# Redesigning a helical minibinder against a PIN domain-containing protein

A surface that mixes arginines with small and medium uncharged side chains poses a double problem for a binder. Its nonpolar carbon offers a place to pack, but the charges beside it must remain solvated or find partners. The site studied here, on a PIN domain-containing protein from Actinomycetota, was of this kind, with arginine, leucine, valine and threonine displayed along a helix next to a strand.

Target sequence, which may be one domain of the protein: MSILLDAGPTLNFIAVSEQALLLDLARAHGLCLAAPDAVRTEVDRNAGQGRFAATGAQRTWRTLVAAKRVEILDDTLVDEAFIAAVARVSGRPAADRVRSKRNLGEILVIAHGSVLAQQGNEVFVLIDDGDGQRRALRERTWLVTNAAPGSLTLWNTTRVLKHTAPDRWQALYRRMRAFDDGLPPL

Starting minibinder of 87 residues: SEAEKLIKKLKKAWKDLKEELEDEISEERFKMLKEQAKELVKTFLKRLRKEFPEFKGVKFDPNVKSLEELNKRMAELFKEMEKILKR

The predicted pose of the binder on its target:
């Protein structure tokens, strides 16, 4: 059972030094944090750049990964179910899709989540981008109609904050907006 | 029956979809909810029509302006499906 992390929300939690809320969420549900290797790379790169560079986010992220507090999922296109999931989620052949790095992280989060759900796991995907959310919900429809034994549930940053820090969630969200102006205002 | 099981899955998937998207209802979230309701019903009707021809006449149009109207259309869809199950 896993919470699969997209890069955007992960960076925002780390940038405001609240990565422990993600760990607490996972613990409360008996889940582990996980991320595709593409997301690991994207978080590592972005955490060292721009507004994130001064926050210490890159060191924090590397520590979490080294301590295995986030399991890194193998993105290699070998498993047939994974190849099919990448193709379904992206609408393109998997080998073609993975050549483009644009929004690849969220595609692979959903595809890994789909495979885990097909194997009987309860999976949460943490995605803030609207197009990514649409893709995740479409893949969940496919899982349900194809009788997958597990599940895939969509979460966003606001839902995590309300669940883990209900008294502070608006203040934390405003702080995250200082690092990610793609987050809509309250 | 298999049709009844599919309809129960559709009802549960709709409930879950509402819970995921209605938490912060905005114009954008409502648009997404309509899009996903359309996809959800389309996918289930495709399965139902293939295996149970009596569902070929069932139609669904999610093009409404409010959540209240969308809920009403979903309820009407489920009621029509239940009538066909009883035939």
């Amino acid at each position: 059972m896993s919470i699969l992390l997209d890069a955007g929300p992960t960076l925002n939690f780390i940038a405001v030094s609240e990565q422990a809320l993600l760990l607490d969420l996972a613990r409360a549900h008996g889940l582990c944090l996980a991320a595709p290797d593409a997301v690991r790379t994207e978080v590592d790169r972005n955490a060292g750049q721009g507004r994130f560079a001064a926050t210490g986010a890159q060191r924090t992220w590397r520590t979490l990964v080294a301590a295995k507090r986030v399991e890194i999922l193998d993105d290699t296109l070998v498993d047939e179910a994974f190849i099919a999931a990448v193709a379904r989620v992206s609408g393109r052949p998997a080998a073609d899709r993975v050549r483009s790095k644009r929004n690849l992280g969220e595609i692979l989060v959903i595809a890994h989540g789909s495979v885990l759900a097909q194997q009987g796991n309860e999976v949460f995907v943490l995605i803030d981008d609207g197009d990514g959310q649409r893709r995740a919900l479409r893949e969940r429809t496919w899982l349900v109609t194809n009788a997958a034994p597990g599940s895939l549930t969509l979460w966003n940053t606001t839902r995590v904050l309300k669940h883990t820090a209900p008294d502070r969630w608006q203040a934390l969200y405003r702080r995250m907006r200082a690092f990610d102006d793609g987050l809509p205002p309250l | 029956s298999e049709a009844e099981k599919l309809i129960k899955k559709l009802k549960k998937a709709w409930k879950d979809l509402k819970e995921e998207l209605e938490d912060e209802i905005s114009e954008e979230r409502f648009k997404m909810l309509k899009e996903q309701a359309k996809e959800l019903v389309k996918t289930f009707l495709k399965r139902l029509r293939k295996e149970f021809p009596e569902f070929k006449g069932v139609k669904f149009d999610p093009n409404v302006k409010s959540l209240e109207e969308l809920n009403k259309r979903m309820a009407e869809l489920f009621k029509e499906m239940e009538k066909i199950l009883k035939r």

All structures and binding outcomes described here were predicted by computer, not measured.

In the starting model, binder helix 2 ran along the target from Gly130 to Thr145, while helix 1 reached target Leu137, Arg140 and Leu154. Each round applied one or more substitutions to the reference, the best design up to that point, and was judged against it.

## Helix 2 along the target helix

Computationally, the binder carrying Q36L and R47K bound more favorably than the starting design. Binder Leu36 lay against target Leu137, as glutamine had, plausibly giving that residue a better matched, nonpolar partner. Binder Lys47 rested on target Thr145 without the backbone hydrogen bond that arginine had made. Target Arg138 also gained a salt bridge from binder Glu35 and contact with binder Glu39, while binder Met32 left target Gln133. Neither substitution could be credited alone, and both entered the reference.

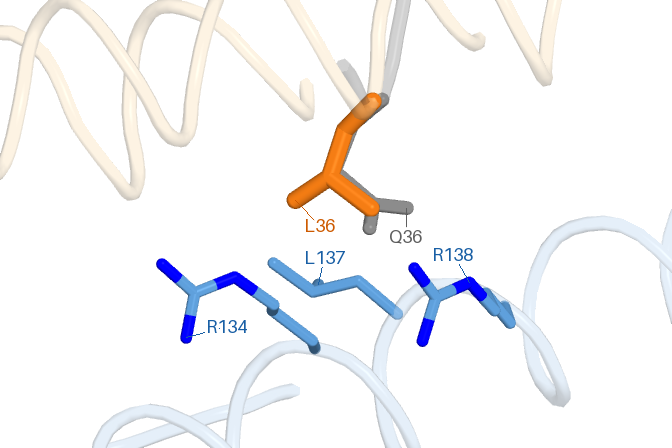
Binder substitution Q36L is shown near target Arg134, Leu137 and Arg138, with the old side chain in gray, the new one in orange and target residues in blue. Each close-up shows one of several predicted models, with close polar atoms joined by dashes; the text follows the consensus of the predictions, so the two can differ.

When E39Y and F44N were introduced, predicted binding weakened sharply. Binder Glu39 had formed a salt bridge with target Arg138, and binder Phe44 had covered target Thr145. The variant could not be placed reliably on the target, so its contacts were unknown. Removing a complementary charge and a large nonpolar surface together may have been too costly, and the pair was discarded.

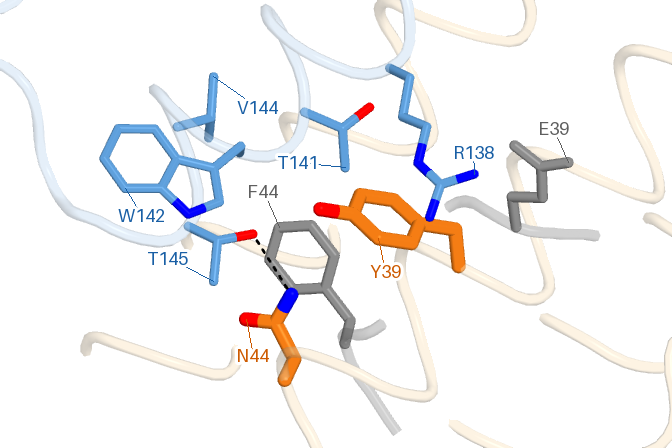
Binder substitutions E39Y and F44N are shown with target Arg138, Thr141, Trp142, Val144 and Thr145.

Versus the reference, the design with T43N and K47N was predicted to bind worse. Binder residue 43 shifted its contact from target Thr141 to Thr145, and binder Asn47 only grazed Thr145, on which the longer lysine had rested. Binder Leu36 gained contact with target Arg138, but binder Lys9 and Met32 parted from target Val144 and Gly130, respectively. Short, polar amides may have covered the threonines poorly. Neither substitution was kept.

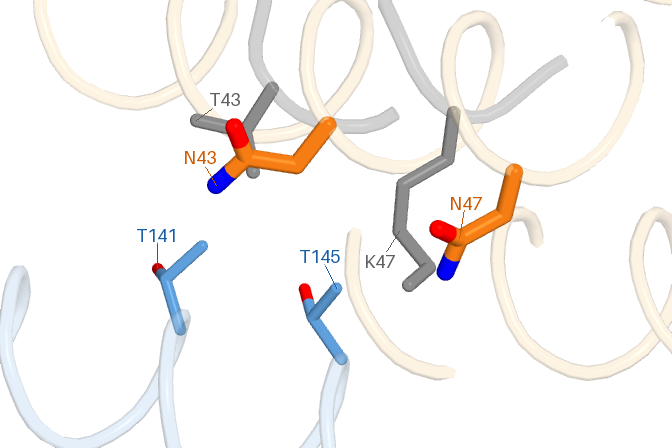
Binder substitutions T43N and K47N appear beside target Thr141 and Thr145.

## Around target Leu137 and Thr141, and the binder loop

With L17Y made in helix 1, modelled recognition of the target deteriorated greatly. Binder Leu17 had leaned on target Leu137. Tyrosine kept that contact and added hydrogen bonds to the Leu137 backbone and to target Thr141, so the contacts alone did not explain the result. The ring's bulk, or the cost of taking its hydroxyl out of water, may have outweighed the new bonds. Leucine was retained.

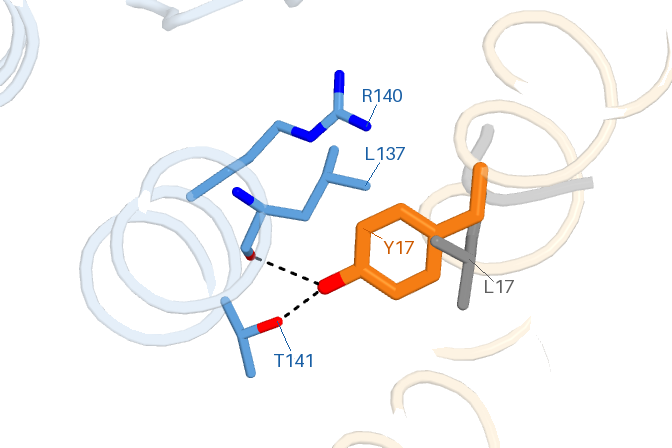
Binder substitution L17Y is drawn with target Leu137, Arg140 and Thr141.

In the computation, the binder carrying L17M and E20L bound far less favorably than the reference. No dependable arrangement of the complex emerged. In the reference, binder Leu17 touched target Leu137, while binder Glu20 paired with target Arg140 and hydrogen-bonded to the backbone of target Leu154. A leucine side chain can make neither polar interaction, a likely source of the loss, although the methionine may have contributed. Both were dropped.

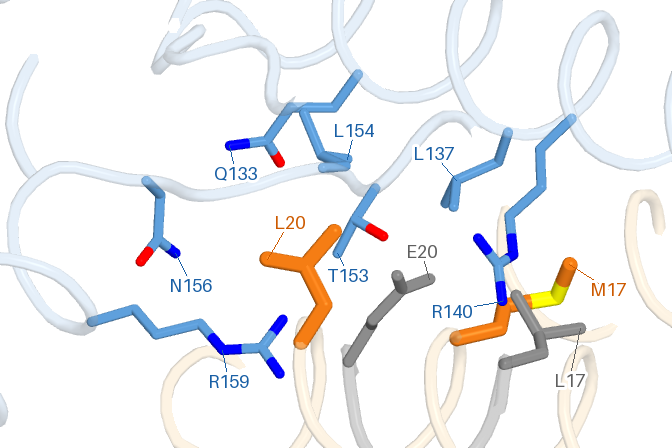
Binder substitutions L17M and E20L are shown among target residues including Leu137, Arg140, Leu154 and Arg159.

Introducing L40I into helix 2 weakened predicted binding. Both side chains sat against target Thr141, and the contacts offered no explanation. Isoleucine branches closer to the backbone, which may have impaired the local fit or the helix itself. The reference kept Leu40.

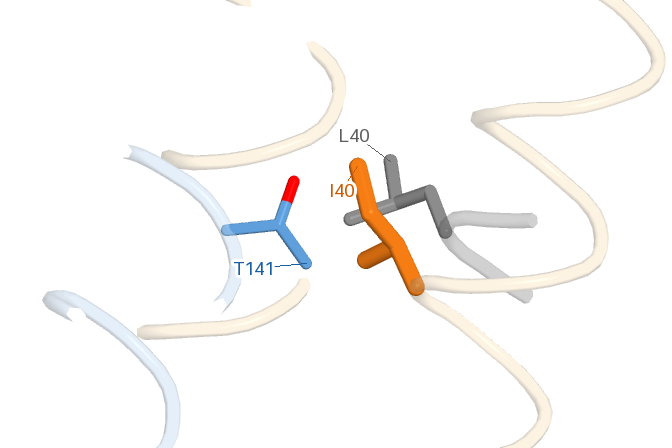
Binder substitution L40I is shown next to target Thr141.

Relative to the reference, I25E was predicted to bind better. This position, in the loop between binder helices 1 and 2, made no persistent contact with the target before or after, so the cause was not evident. An added negative charge may have suited the arginine-rich site from a distance, or glutamate may have been better accommodated in the loop. I25E was carried forward.

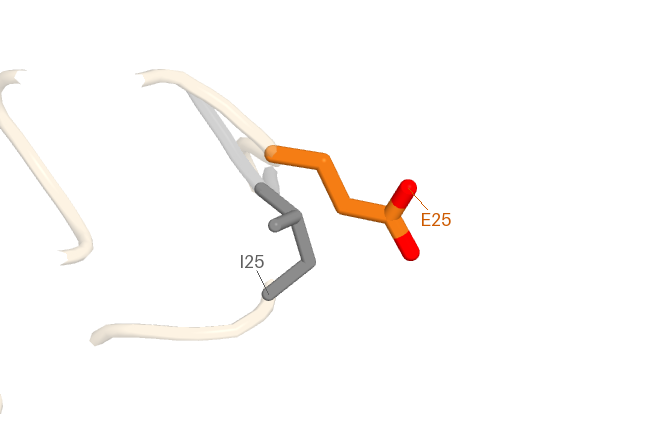
Binder substitution I25E is shown with no target residue near enough to draw.

When L40F was made, recognition was predicted to deteriorate severely. Binder Leu40 had fitted against target Thr141, whereas the phenylalanine variant had no well-defined binding mode. Taken with the isoleucine result, this suggested that position 40 depended on leucine's size and shape as well as its hydrophobicity. The substitution was rejected.

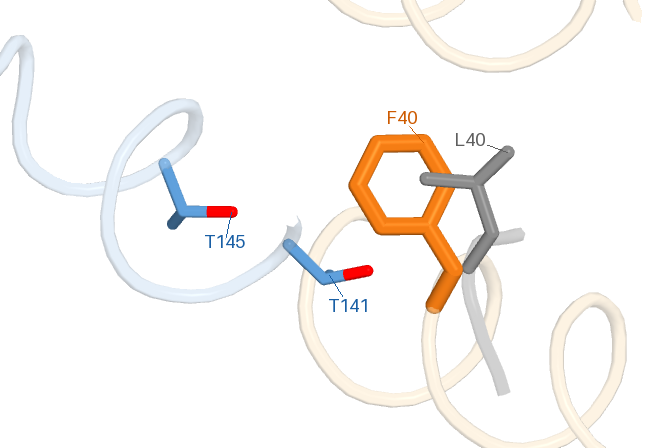
Binder substitution L40F appears with target Thr141 and Thr145.

## The arginine-rich surface and its surroundings

Computationally, the binder carrying L33K bound much more favorably than the reference. Neither residue at this helix 2 position engaged the target consistently. Elsewhere, Asp23 in the binder loop came to rest on target Asn156 and Thr158, while binder Leu17 drew back from target Leu137. The benefit was probably indirect, perhaps through a change in how the helices and loop settled. L33K joined the reference.

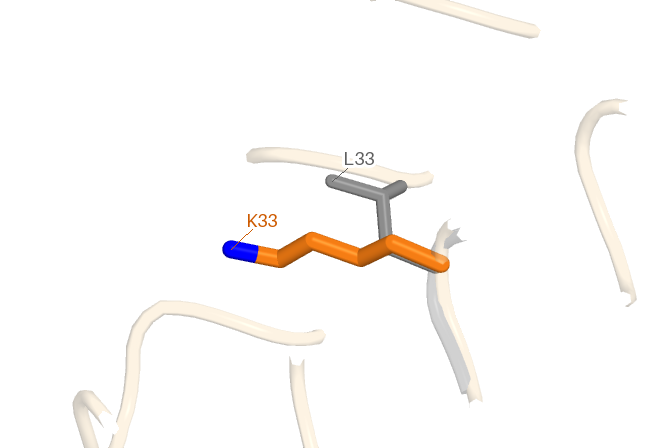
Binder substitution L33K is shown without target residues, none being close enough to include.

When E20M was introduced, modelled binding became much weaker. Methionine lay against target Leu137 and Arg140, but lacked glutamate's salt bridge to Arg140 and its hydrogen bond to the backbone of target Leu154. Binder Asp16 paired with Arg140 instead, while binder Lys9, Asp23 and Leu40 lost contact with target Val144, Asn156 and Thr141, respectively. Nonpolar contact and a replacement salt bridge apparently could not stand in for a carboxylate at position 20, and glutamate stayed.

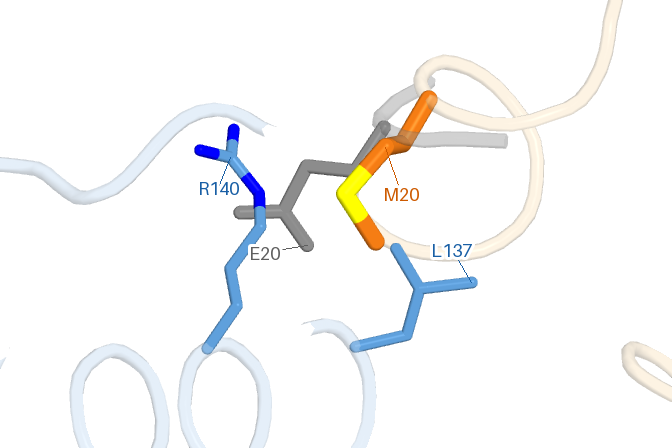
Binder substitution E20M is shown with target Leu137 and Arg140, the earlier binder superimposed on the new pose.

Versus the reference, E39Q bound worse in the prediction. Glutamine preserved the contact between this helix 2 position and target Arg138, but not the salt bridge. Because the amide is nearly the same size as the acid, this round pointed fairly directly to the value of the charge. Binder Glu39 was retained.

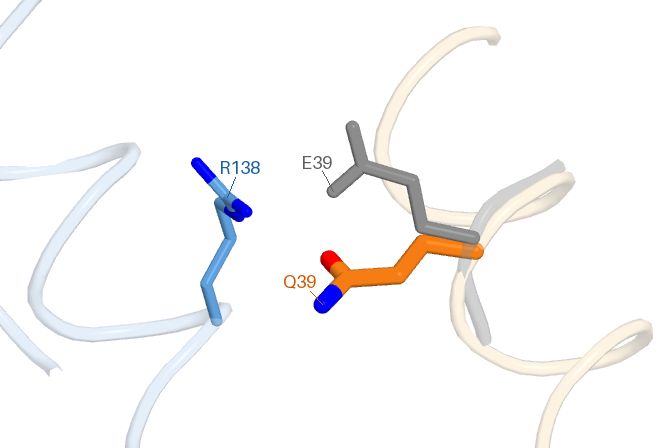
Binder substitution E39Q is drawn beside target Arg138.

With E20P in place, predicted recognition deteriorated steeply. Proline made no lasting contact, forfeiting glutamate's interactions with target Arg140 and Leu154. The binder also shifted on the target, its Leu21 leaving target Leu137 and its Asp23 leaving target Asn156 and Thr158. Proline lacks a backbone amide hydrogen and may have distorted helix 1 as well as removing the charge. It was not adopted.

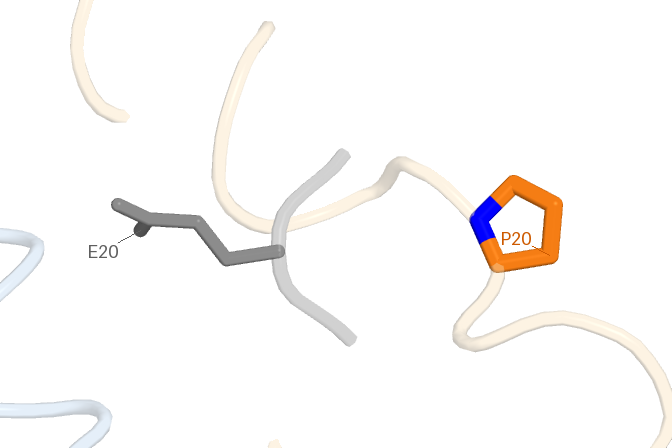
Binder substitution E20P is shown with the earlier binder overlaid on the new pose and no target residue near enough to draw.

## Packing from target Leu137 to Thr145

The binder carrying K9S and L17A was computed to bind less favorably than the reference. Both substitutions shortened helix 1 side chains. Binder Ser9 only brushed target Val144, which lysine had covered, and binder Ala17, like the leucine before it, scarcely reached target Leu137 and Arg140. Binder Lys47 gained a hydrogen bond to the backbone of target Thr145, but binder Glu35 lost its salt bridge to target Arg138, and binder Leu36 left Leu137. Reduced side-chain volume may have loosened the fit, though the effects could not be separated. Neither was carried forward.

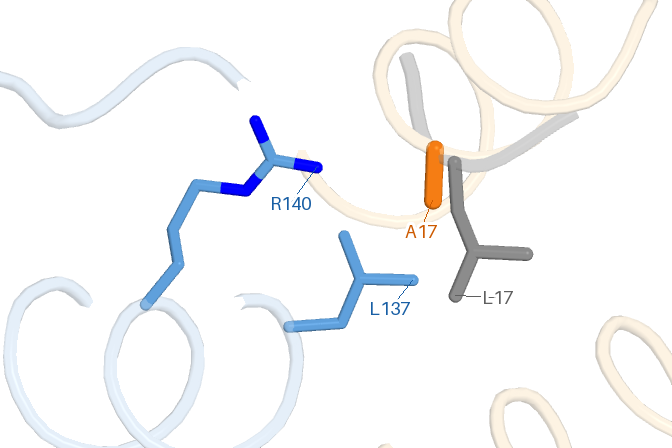
Binder substitution L17A is shown near target Leu137 and Arg140.

When L36F was introduced, binding was predicted to weaken. The ring spread across target Arg134, Leu137 and Arg138, where leucine had met only Leu137. Binder Leu17 regained Leu137, and binder Lys47 hydrogen-bonded to the backbone of target Thr145. However, binder Lys9, Glu39 and Thr43 lost their packing against target Val144, Arg138 and Thr141, respectively. The larger residue seemed to gain local contact at the expense of the wider fit, and Leu36 remained.

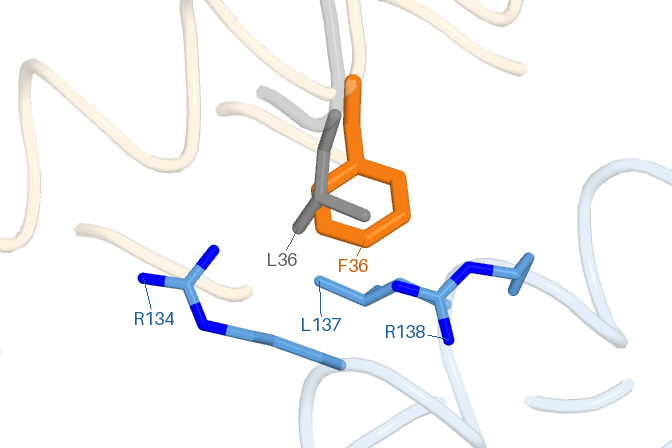
Binder substitution L36F appears with target Arg134, Leu137 and Arg138.

Compared with the reference, T43L was expected to bind worse. Binder Thr43 had nestled against target Thr141 and Thr145, whereas leucine, although larger, made only glancing contact with them. Since asparagine had also been part of an unfavorable round, threonine's compact, branched shape may have suited this spot. It was kept.

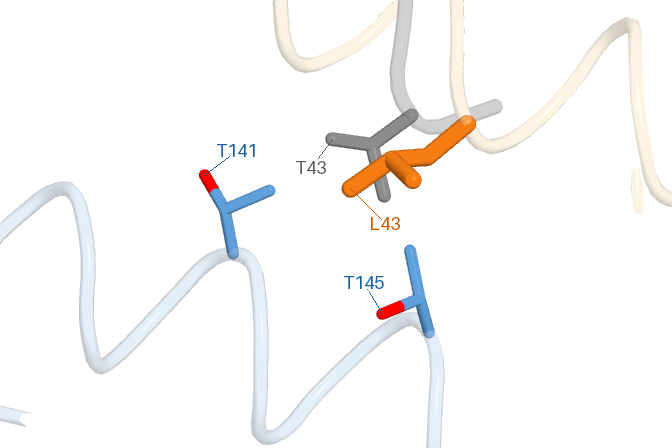
Binder substitution T43L is drawn with target Thr141 and Thr145.

## Target Arg140 and the neighboring strand

Once E20D was made, modelled recognition deteriorated. Aspartate kept the salt bridge to target Arg140, added one to target Arg159 and touched target Leu137 and Leu154, and binder Leu17 again met Leu137. The hydrogen bond to the Leu154 backbone was lost, however. The decline was smaller than with methionine or proline, suggesting that charge supplied part of glutamate's value and its reach to the strand supplied more. Binder Glu20 was retained.

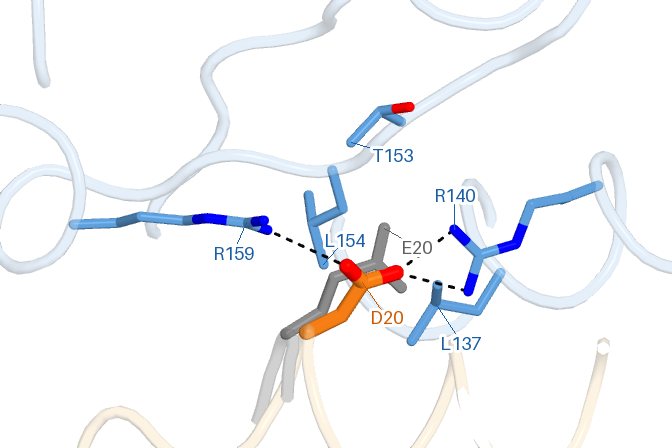
Binder substitution E20D is shown with target Leu137, Arg140, Thr153, Leu154 and Arg159.

## The interface as a whole

The best design carried I25E, L33K, Q36L and R47K. It was predicted to bind far better than the starting binder, and its interface was modelled with confidence.

Final sequence: SEAEKLIKKLKKAWKDLKEELEDEESEERFKMKKELAKELVKTFLKKLRKEFPEFKGVKFDPNVKSLEELNKRMAELFKEMEKILKR

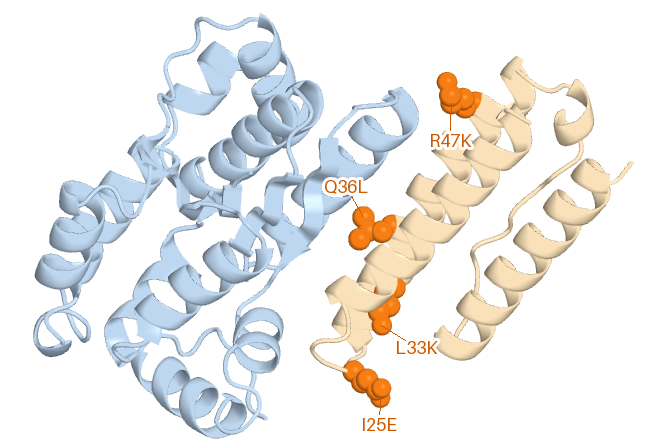
The whole final complex is shown with the target in pale blue, the binder in pale orange and the side chains that differ from the start as orange spheres.

The predictions favored acidic binder residues opposite the target's arginines. The clearest case was Glu20, which reached both target Arg140 and the backbone of target Leu154, and whose every tested replacement fared worse. Binder Glu39 was likewise preferred to its neutral counterpart at target Arg138. Binder Glu28 and Glu35 paired with target Arg134, and Glu35 also with Arg138, although neither was varied. Also untested were binder Leu21, Arg29 and Met32, which met the target helix between Gly130 and Leu137, and Asp23 in the loop.

Along that helix, the predictions favored closely fitting side chains of moderate size: binder Leu36 on target Leu137, binder Leu40 on target Thr141, and binder Thr43 on target Thr141 and Thr145. They also supported keeping binder Leu17 and, from paired substitutions only, Lys9 and Phe44. They disfavored the aromatic rings tried at binder positions 17, 36 and 40, isoleucine at 40, leucine at 43, and any loss of the acids at 20 and 39. Away from direct contact, they favored glutamate at binder position 25 and lysine at 33 over the original hydrophobic residues.